The binder covered a mostly strand-and-loop surface of a Cupin 2 conserved barrel domain-containing protein from Chloroflexota, with a short stretch of helix at one edge. Aromatic, methionine and arginine side chains were prominent across this patch.

Target sequence: MAIRELPVAITHWQGSQHPSLSTIMGIMKNEGLRPYMWSTLPNHRYGIRTHNYDKTLFVIDGTLEIHLPDSNKIVHLRSGDRITIPASVRHMTVVGATGAKCVEASIQRTRRRQ

Starting antibody Fv: VH: QVQLQESGPGLVKPSETLSLTCTVSGFSISYYDLHWVRQAPGKGLEWLGVINGAGSAAYNTPFTSRLTISVDTSKNQFSLKLSSVTAADTAVYYCARSDYSQGLHWGQGTLVTVSS VL: EIVLTQSPDFQSVTPKEKVTITCRASQSVYLALHWYQQKPDQSPKLLIKHADELASGIPSRFSGSGSGTDFTLTINSLEAEDAATYYCQQSLTYPRTFGQGTKLEIK

This is the structural model for those sequences.
Amino acid sequence: MAIRELPVAITHWQGSQHPSLSTIMGIMKNEGLRPYMWSTLPNHRYGIRTHNYDKTLFVIDGTLEIHLPDSNKIVHLRSGDRITIPASVRHMTVVGATGAKCVEASIQRTRRRQ
Amino acid sequence: QVQLQESGPGLVKPSETLSLTCTVSGFSISYYDLHWVRQAPGKGLEWLGVINGAGSAAYNTPFTSRLTISVDTSKNQFSLKLSSVTAADTAVYYCARSDYSQGLHWGQGTLVTVSS
Amino acid sequence: EIVLTQSPDFQSVTPKEKVTITCRASQSVYLALHWYQQKPDQSPKLLIKHADELASGIPSRFSGSGSGTDFTLTINSLEAEDAATYYCQQSLTYPRTFGQGTKLEIK
Repeated sequence: MAIRELPVAITHWQGSQHPSLSTIMGIMKNEGLRPYMWSTLPNHRYGIRTHNYDKTLFVIDGTLEIHLPDSNKIVHLRSGDRITIPASVRHMTVVGATGAKCVEASIQRTRRRQ
Repeated sequence: QVQLQESGPGLVKPSETLSLTCTVSGFSISYYDLHWVRQAPGKGLEWLGVINGAGSAAYNTPFTSRLTISVDTSKNQFSLKLSSVTAADTAVYYCARSDYSQGLHWGQGTLVTVSS
Repeated sequence: EIVLTQSPDFQSVTPKEKVTITCRASQSVYLALHWYQQKPDQSPKLLIKHADELASGIPSRFSGSGSGTDFTLTINSLEAEDAATYYCQQSLTYPRTFGQGTKLEIK
């Protein structure tokens, strides 16, 4: 296939105004998630990592790049954008030149047992 | 095993510069936020500042004129310099790291006494 | 800057009892609130992250709750080894700030 199933899901903010932190926290709480906020200084580079859970993240302010080495893609996120990164997908996060403020939550996969 | 270890002189004279180094093992400091926190004897915790692997730093307001935090990624070390010290700067100094989870993971701490 | 106020400052407690420590933030920190335990002559240890998530290796008698401005650390069935000073800390903004601490002693 031209793309082997996109390894991440991306939603771009459609509103004309930057979303507030409380709006984003509300969205994620209404989905049954336990969101937490983090902020970081400019240009930080989080090393390549994976998770044993699905991770979903909104950018509140600033910018992020999500580098996906296994698919050779870079996802650019700005205020209001959301990404969901499935378990085991390798990714590296690079924080933009003005820093970033983000809201993140884990999504527990239900594992079937025989 | 992740470890953070503070080192430096345990005694510093008033008006001089307090210098400490945090040496880490088990992780690369390039990928974490790196903090200094202190605790005066019998008192609470006081956050001093943070630096990342790119050299971006932030300092607690009372320290902006006296405090410098620096990072040396090739040595996997970061450091603190606090100028013009007084007896009020006597404390246990801790280095710590944080990542996405934002919780602090602390070093062992080192006591620095400011005395003539 | 966000000020964190803990209550009580000090509590003398009996083993096996339930202990509750509170932390109030001067403005909403959402879930960006963490709890640390510091035993005498030791560095602080992360107990609870994001208001209610137990850190790795922490006994289940510890729990956290709250969001926004009001947070609680609970120790269900206190043990003698839990005698320590407890601190809350916010990670919403810089500067990072700590509560003033709550010292627990065993009766």

Binder residues carry H: for the heavy chain or L: for the light chain, and target residues have no prefix. Numbering runs sequentially along each chain and follows no antibody scheme. All structures and outcomes were computational predictions, and none was confirmed by experiment. Each candidate was built from and compared with the reference, the best design up to that point.

## Candidate 1

H:A58L, in CDR-H2, scored level with the starting design. Alanine had only grazed target L41, while the longer leucine rested against it. The added hydrophobic contact brought no clear benefit and was not kept.

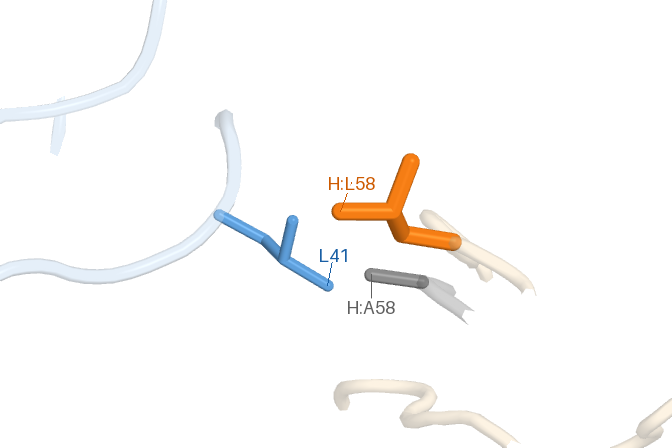
H:A58L beside target L41, with the old side chain in gray, the new one in orange and the target in blue. Only one of the repeated predictions is pictured each time, with dashes for its possible hydrogen bonds; some don't hold up in repeat predictions, and the text doesn't count them.

## Candidate 2

The combination of H:N52R, H:A54S, H:Y100F and L:H50I scored far below the reference. Beforehand, H:N52 had hydrogen-bonded to the P42 backbone, H:A54 lay against N43 and L:H50 against Y36. H:Y100 had sat among W38, Y46 and R49 and bonded to T93.

The mutant could not be placed reliably on the target. Crowding by arginine or loss of the tyrosine hydroxyl may have contributed, but no single mutation could be blamed.

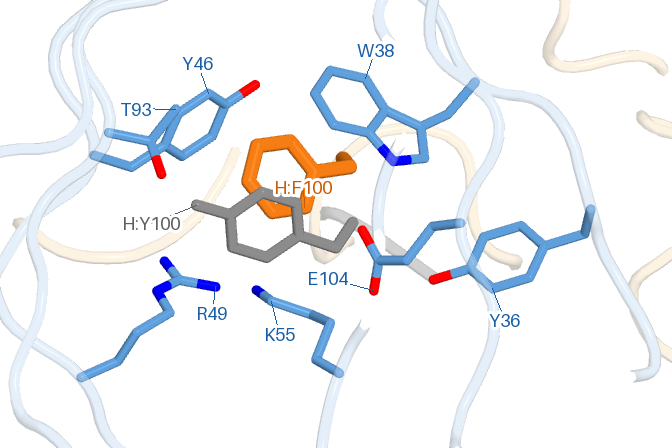
H:Y100F with target residues including W38, Y46, R49 and T93.

## Candidate 3

With L:Y30F in CDR-L1, the design scored about the same, and the reference stood. The ring kept L21 and M25 on the helix and traded S22 for M37. Elsewhere, H:D99 gained a salt bridge to R49, and H:S101 replaced H:Q102 against W38. The hydroxyl of L:Y30 appeared dispensable.

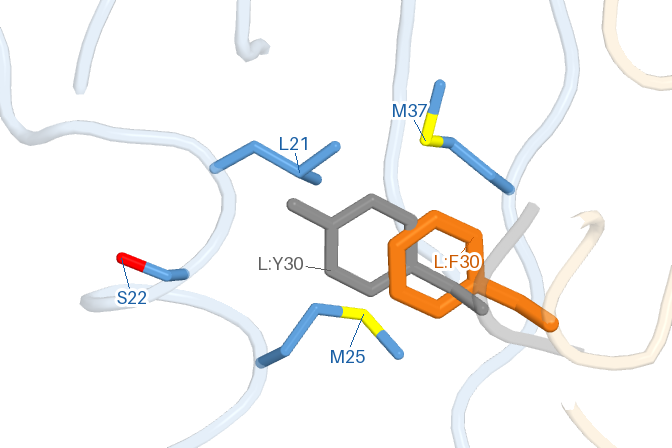
L:Y30F near target L21, S22, M25 and M37.

## Candidate 4

H:Y31F, H:N52Y, H:S56T and H:Y100W together scored far below the reference. The original residues had all made hydrogen bonds: H:Y31 through its backbone to H44, H:N52 and H:S56 to the P42 backbone, and H:Y100 to T93.

No dependable binding geometry emerged, so the new contacts were unknown. Like candidate 2, this set put a large residue at H:52 and altered H:100, which cast suspicion on those sites without separating them.

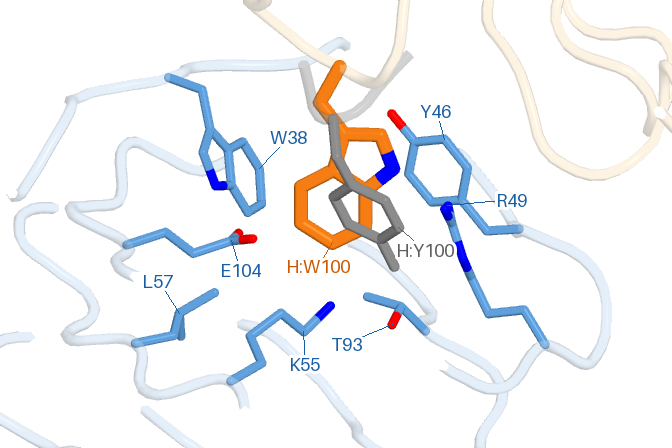
H:Y100W with target residues including W38, Y46, R49 and T93.

## Candidate 5

H:Y32L, in CDR-H1, scored on a par with the reference and was set aside. Both side chains merely brushed H44, suggesting that the aromatic ring had contributed little there.

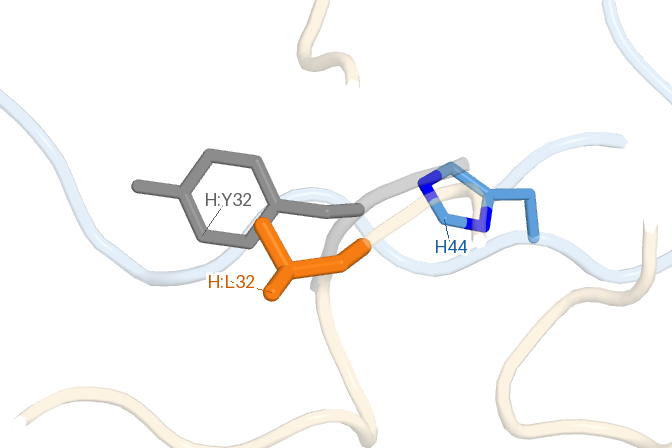
H:Y32L beside target H44.

## Candidate 6

H:Y100K, in CDR-H3, scored far above the reference and took its place. Tyrosine had contacted W38, Y46 and R49 and hydrogen-bonded to T93. Lysine gave up that bond, stayed against W38 and Y46, and formed a salt bridge with E104. H:D99 also paired with R49 and H:A58 met L41, while H:Q102 left W38.

Lysine can lay its methylene groups along aromatic rings while carrying a positive charge to a carboxylate. That combination probably outweighed the nearby like charges of R49 and K55. The H:D99 bridge was a less likely explanation, since it had appeared in candidate 3 without a gain.

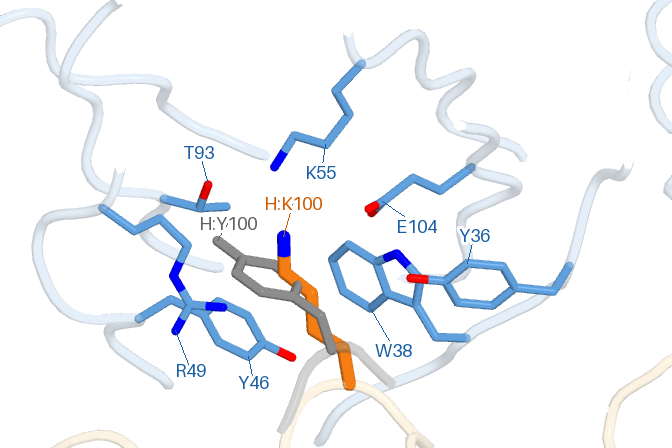
H:Y100K with target residues including W38, Y46, R49, K55 and E104.

## Candidate 7

The CDR-H2 mutation H:S56I scored below the new reference. Serine had touched L41 and hydrogen-bonded to the P42 backbone. Isoleucine lay against both residues but could not supply that bond, and H:A58 lost its contact with L41. Either loss may have mattered in this background.

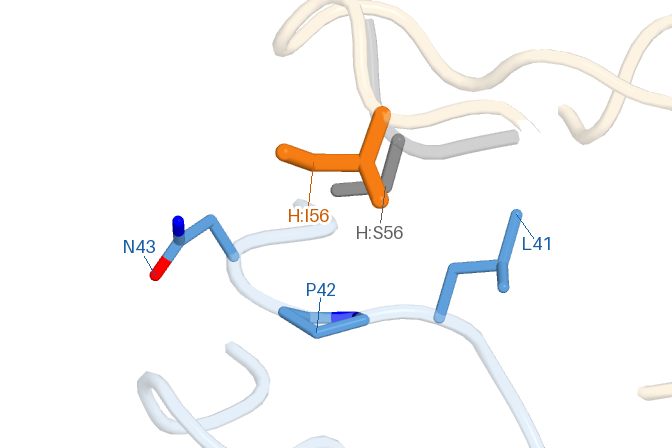
H:S56I near target L41, P42 and N43.

## Candidate 8

A candidate carrying H:S30D, H:Y32F, H:V50I and L:H50N scored even with the reference and was not retained. The three heavy-chain positions remained marginal to the interface. In CDR-L2, histidine's contact with Y36 gave way to a backbone hydrogen bond from L:N50 to R34, and H:D33 gained a bond to T40. These changes may have been individually small or may have cancelled.

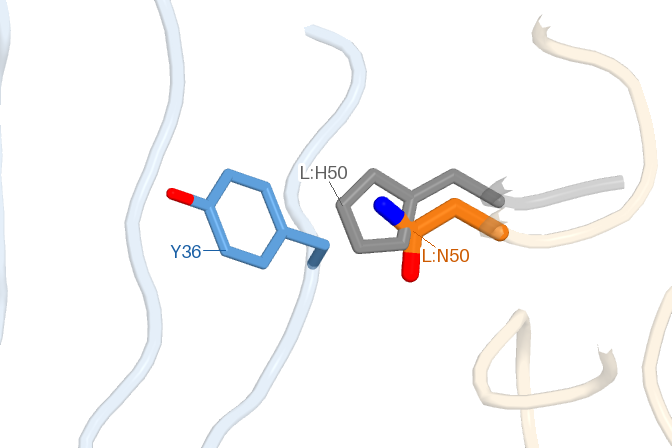
L:H50N beside target Y36.

## Candidate 9

L:A32N, in CDR-L1, scored above the reference and was carried forward alongside H:Y100K. Alanine had made no consistent contact, whereas asparagine reached M37, nestled against it and hydrogen-bonded to its backbone. A short amide suits an available backbone group on a strand, and this new anchor likely explained the gain.

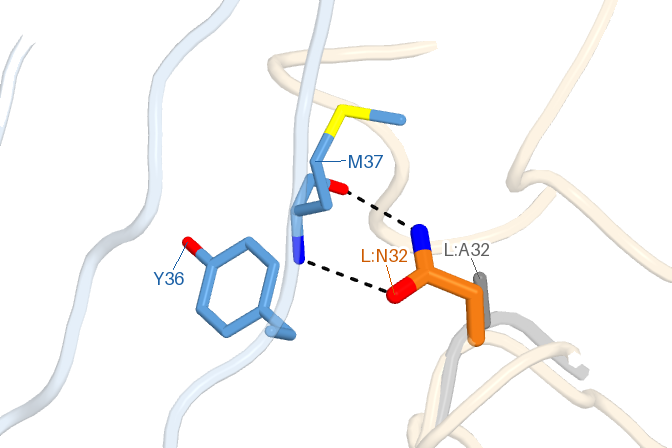
L:A32N near target Y36 and M37.

## Candidate 10

H:S56N scored neither above nor below the reference, so serine stayed. Asparagine preserved the hydrogen bond to the P42 backbone and shifted its packing from L41 to P42, apparently an even exchange between small polar residues.

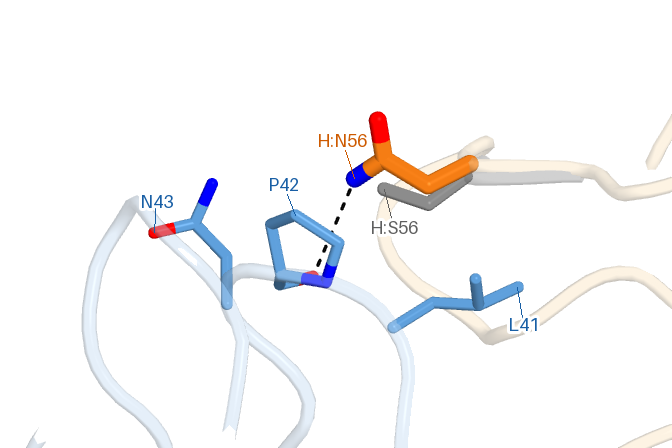
H:S56N near target L41, P42 and N43.

## Candidate 11

Together, H:S30R, H:D33S, H:S56N and L:R96W scored above the reference, and all four were kept. H:30 still only skimmed H44 and R45, while H:33 lost a faint contact with T40 and retained one with H44. H:N56 maintained the P42 backbone bond, and L:96 in CDR-L3 had no stable target contact before or after.

The contacts did not explain the improvement. Because H:S56N alone had been neutral, the gain presumably involved the other mutations or their combination.

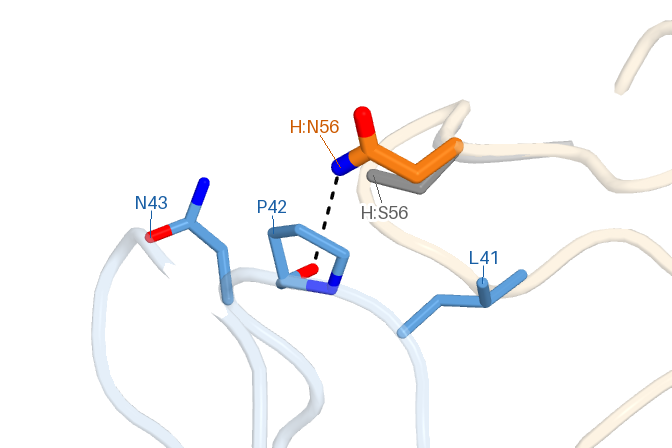
H:S56N with target L41, P42 and N43 alongside.

## Candidate 12

After H:R30K, the design scored much as before, and arginine was retained. Both basic side chains stayed at the fringe of H44 and R45. L:Y94 picked up a contact with L41, to no evident advantage.

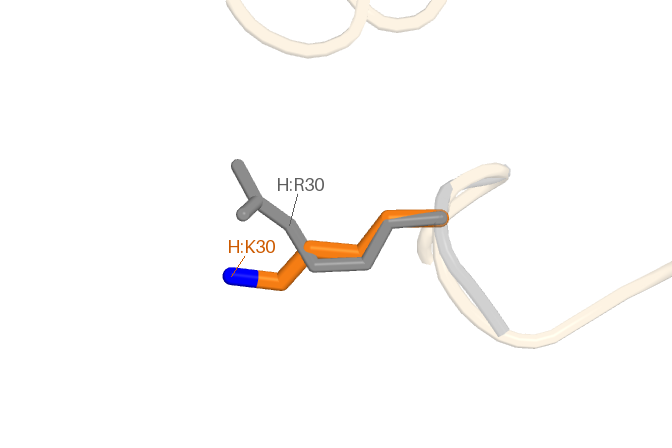
H:R30K, with no target residue near enough to be drawn.

## Candidate 13

H:N56I scored level with the reference, which was left unchanged. Isoleucine lost the hydrogen bond to P42 and leaned on L41 and P42, as in candidate 7, yet this time without a penalty. The bond therefore seemed nonessential. The cost of isoleucine may have depended on its surroundings, since only the earlier candidate also lost the contact between H:A58 and L41.

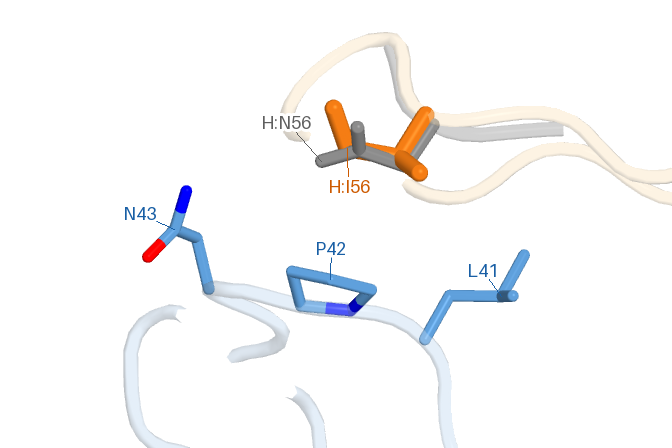
H:N56I near target L41, P42 and N43.

## Candidate 14

The set H:R30S, H:K100Y, L:N32S and L:W96R scored far below the reference. Tyrosine at H:100 recovered the T93 bond but forfeited the E104 salt bridge. L:S32 still bonded to the M37 backbone, though without asparagine's packing, and H:S30 and L:R96 made only glancing contacts. H:Q102 replaced H:S101 against W38, and L:Y94 met L41.

Given candidate 6, losing the lysine was probably the main cause, although the other mutations could have shared the cost.

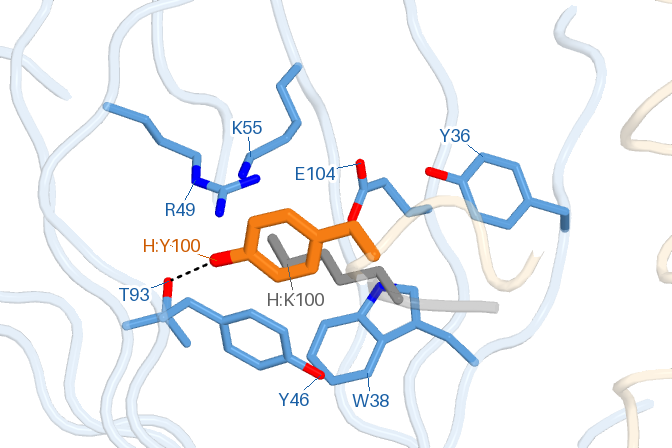
H:K100Y with target residues including W38, Y46, T93 and E104.

## Candidate 15

In CDR-H3, H:Q102I scored about the same as the reference and was not adopted. Glutamine had hydrogen-bonded to Y36, which isoleucine scarcely reached. That bond apparently added little, perhaps because water could satisfy the same groups.

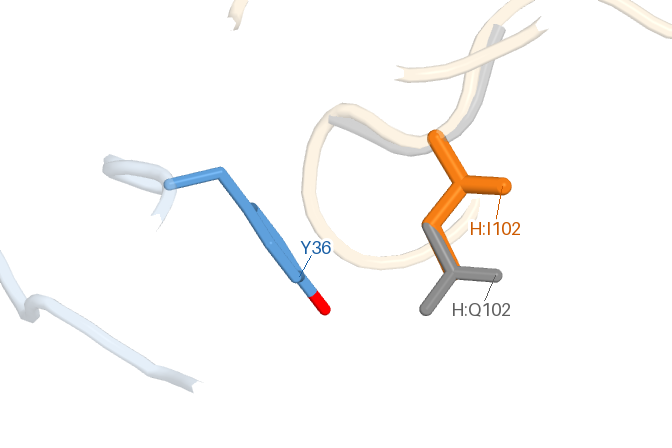
H:Q102I beside target Y36.

## Candidate 16

L:D52Y, in CDR-L2, scored on a par with the reference, and aspartate stayed. Its salt bridge to R34 was replaced by a tyrosine lying against the same residue. Arginine can partner both carboxylates and aromatic rings, so one interaction may have compensated for the other.

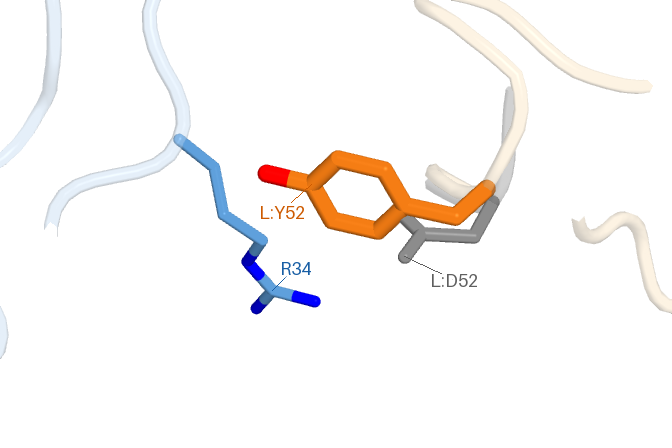
L:D52Y beside target R34.

## Candidate 17

With H:I29V, H:A58L, H:S101G and L:A55E, the candidate scored even with the reference and did not replace it. H:29 and L:55 made no lasting target contact in either form. Leucine at H:58 again settled against L41, while glycine gave up most of serine's contact with W38. Neither contact appeared decisive, though offsetting effects remained possible.

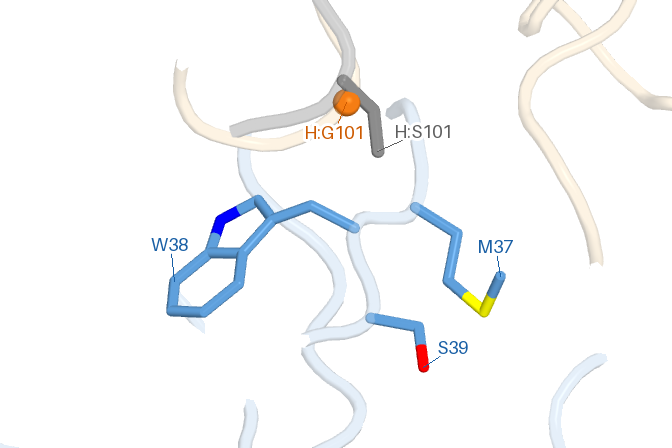
H:S101G near target M37, W38 and S39.

## The resulting design

Candidate 11 was the best design overall and scored far above the start, with a confidently predicted interface. It carried H:S30R, H:D33S, H:S56N, H:Y100K, L:A32N and L:R96W.

Final sequence: VH: QVQLQESGPGLVKPSETLSLTCTVSGFSIRYYSLHWVRQAPGKGLEWLGVINGAGNAAYNTPFTSRLTISVDTSKNQFSLKLSSVTAADTAVYYCARSDKSQGLHWGQGTLVTVSS VL: EIVLTQSPDFQSVTPKEKVTITCRASQSVYLNLHWYQQKPDQSPKLLIKHADELASGIPSRFSGSGSGTDFTLTINSLEAEDAATYYCQQSLTYPWTFGQGTKLEIK

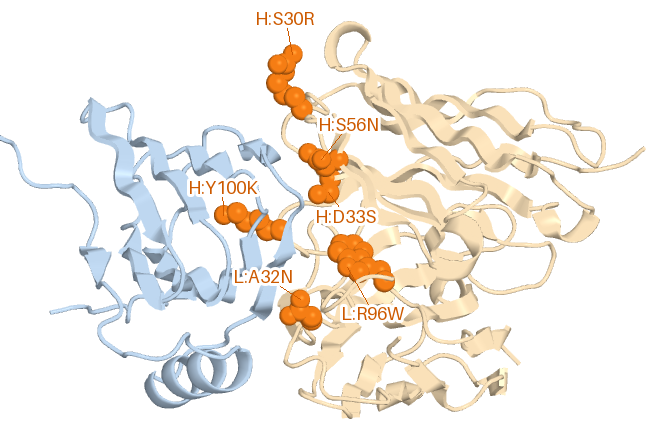
The whole final complex, with the target in pale blue, the binder in pale orange and side chains that differ from the start as orange spheres.

Above all, the predictions favored lysine at H:100, a long, positively charged side chain that ran past W38 and Y46 to reach E104. Next came asparagine at L:32, which both touched M37 and bonded to its backbone. These were the only gains traced to single mutations, and the four mutations of candidate 11 were supported only as a group.

Around these anchors, H:Y31 covered R45 and G47, H:N52 and H:N56 bonded to the backbone of the L41–P42 loop, and H:D99 paired with R49. On the light chain, either aromatic tried at L:30 suited L21 and M25, L:L92 lay against M37, and R34 accepted aspartate or tyrosine at L:52. A small hydrogen-bonding residue was the safer choice at H:56, where isoleucine was tolerated in just one of two backgrounds.

The predictions gave no reason to enlarge H:58 or to vary the peripheral H:32. They argued against returning tyrosine to H:100, and suggested caution with bulky residues at H:52 combined with other aromatics at H:100, although those were tested only within larger sets.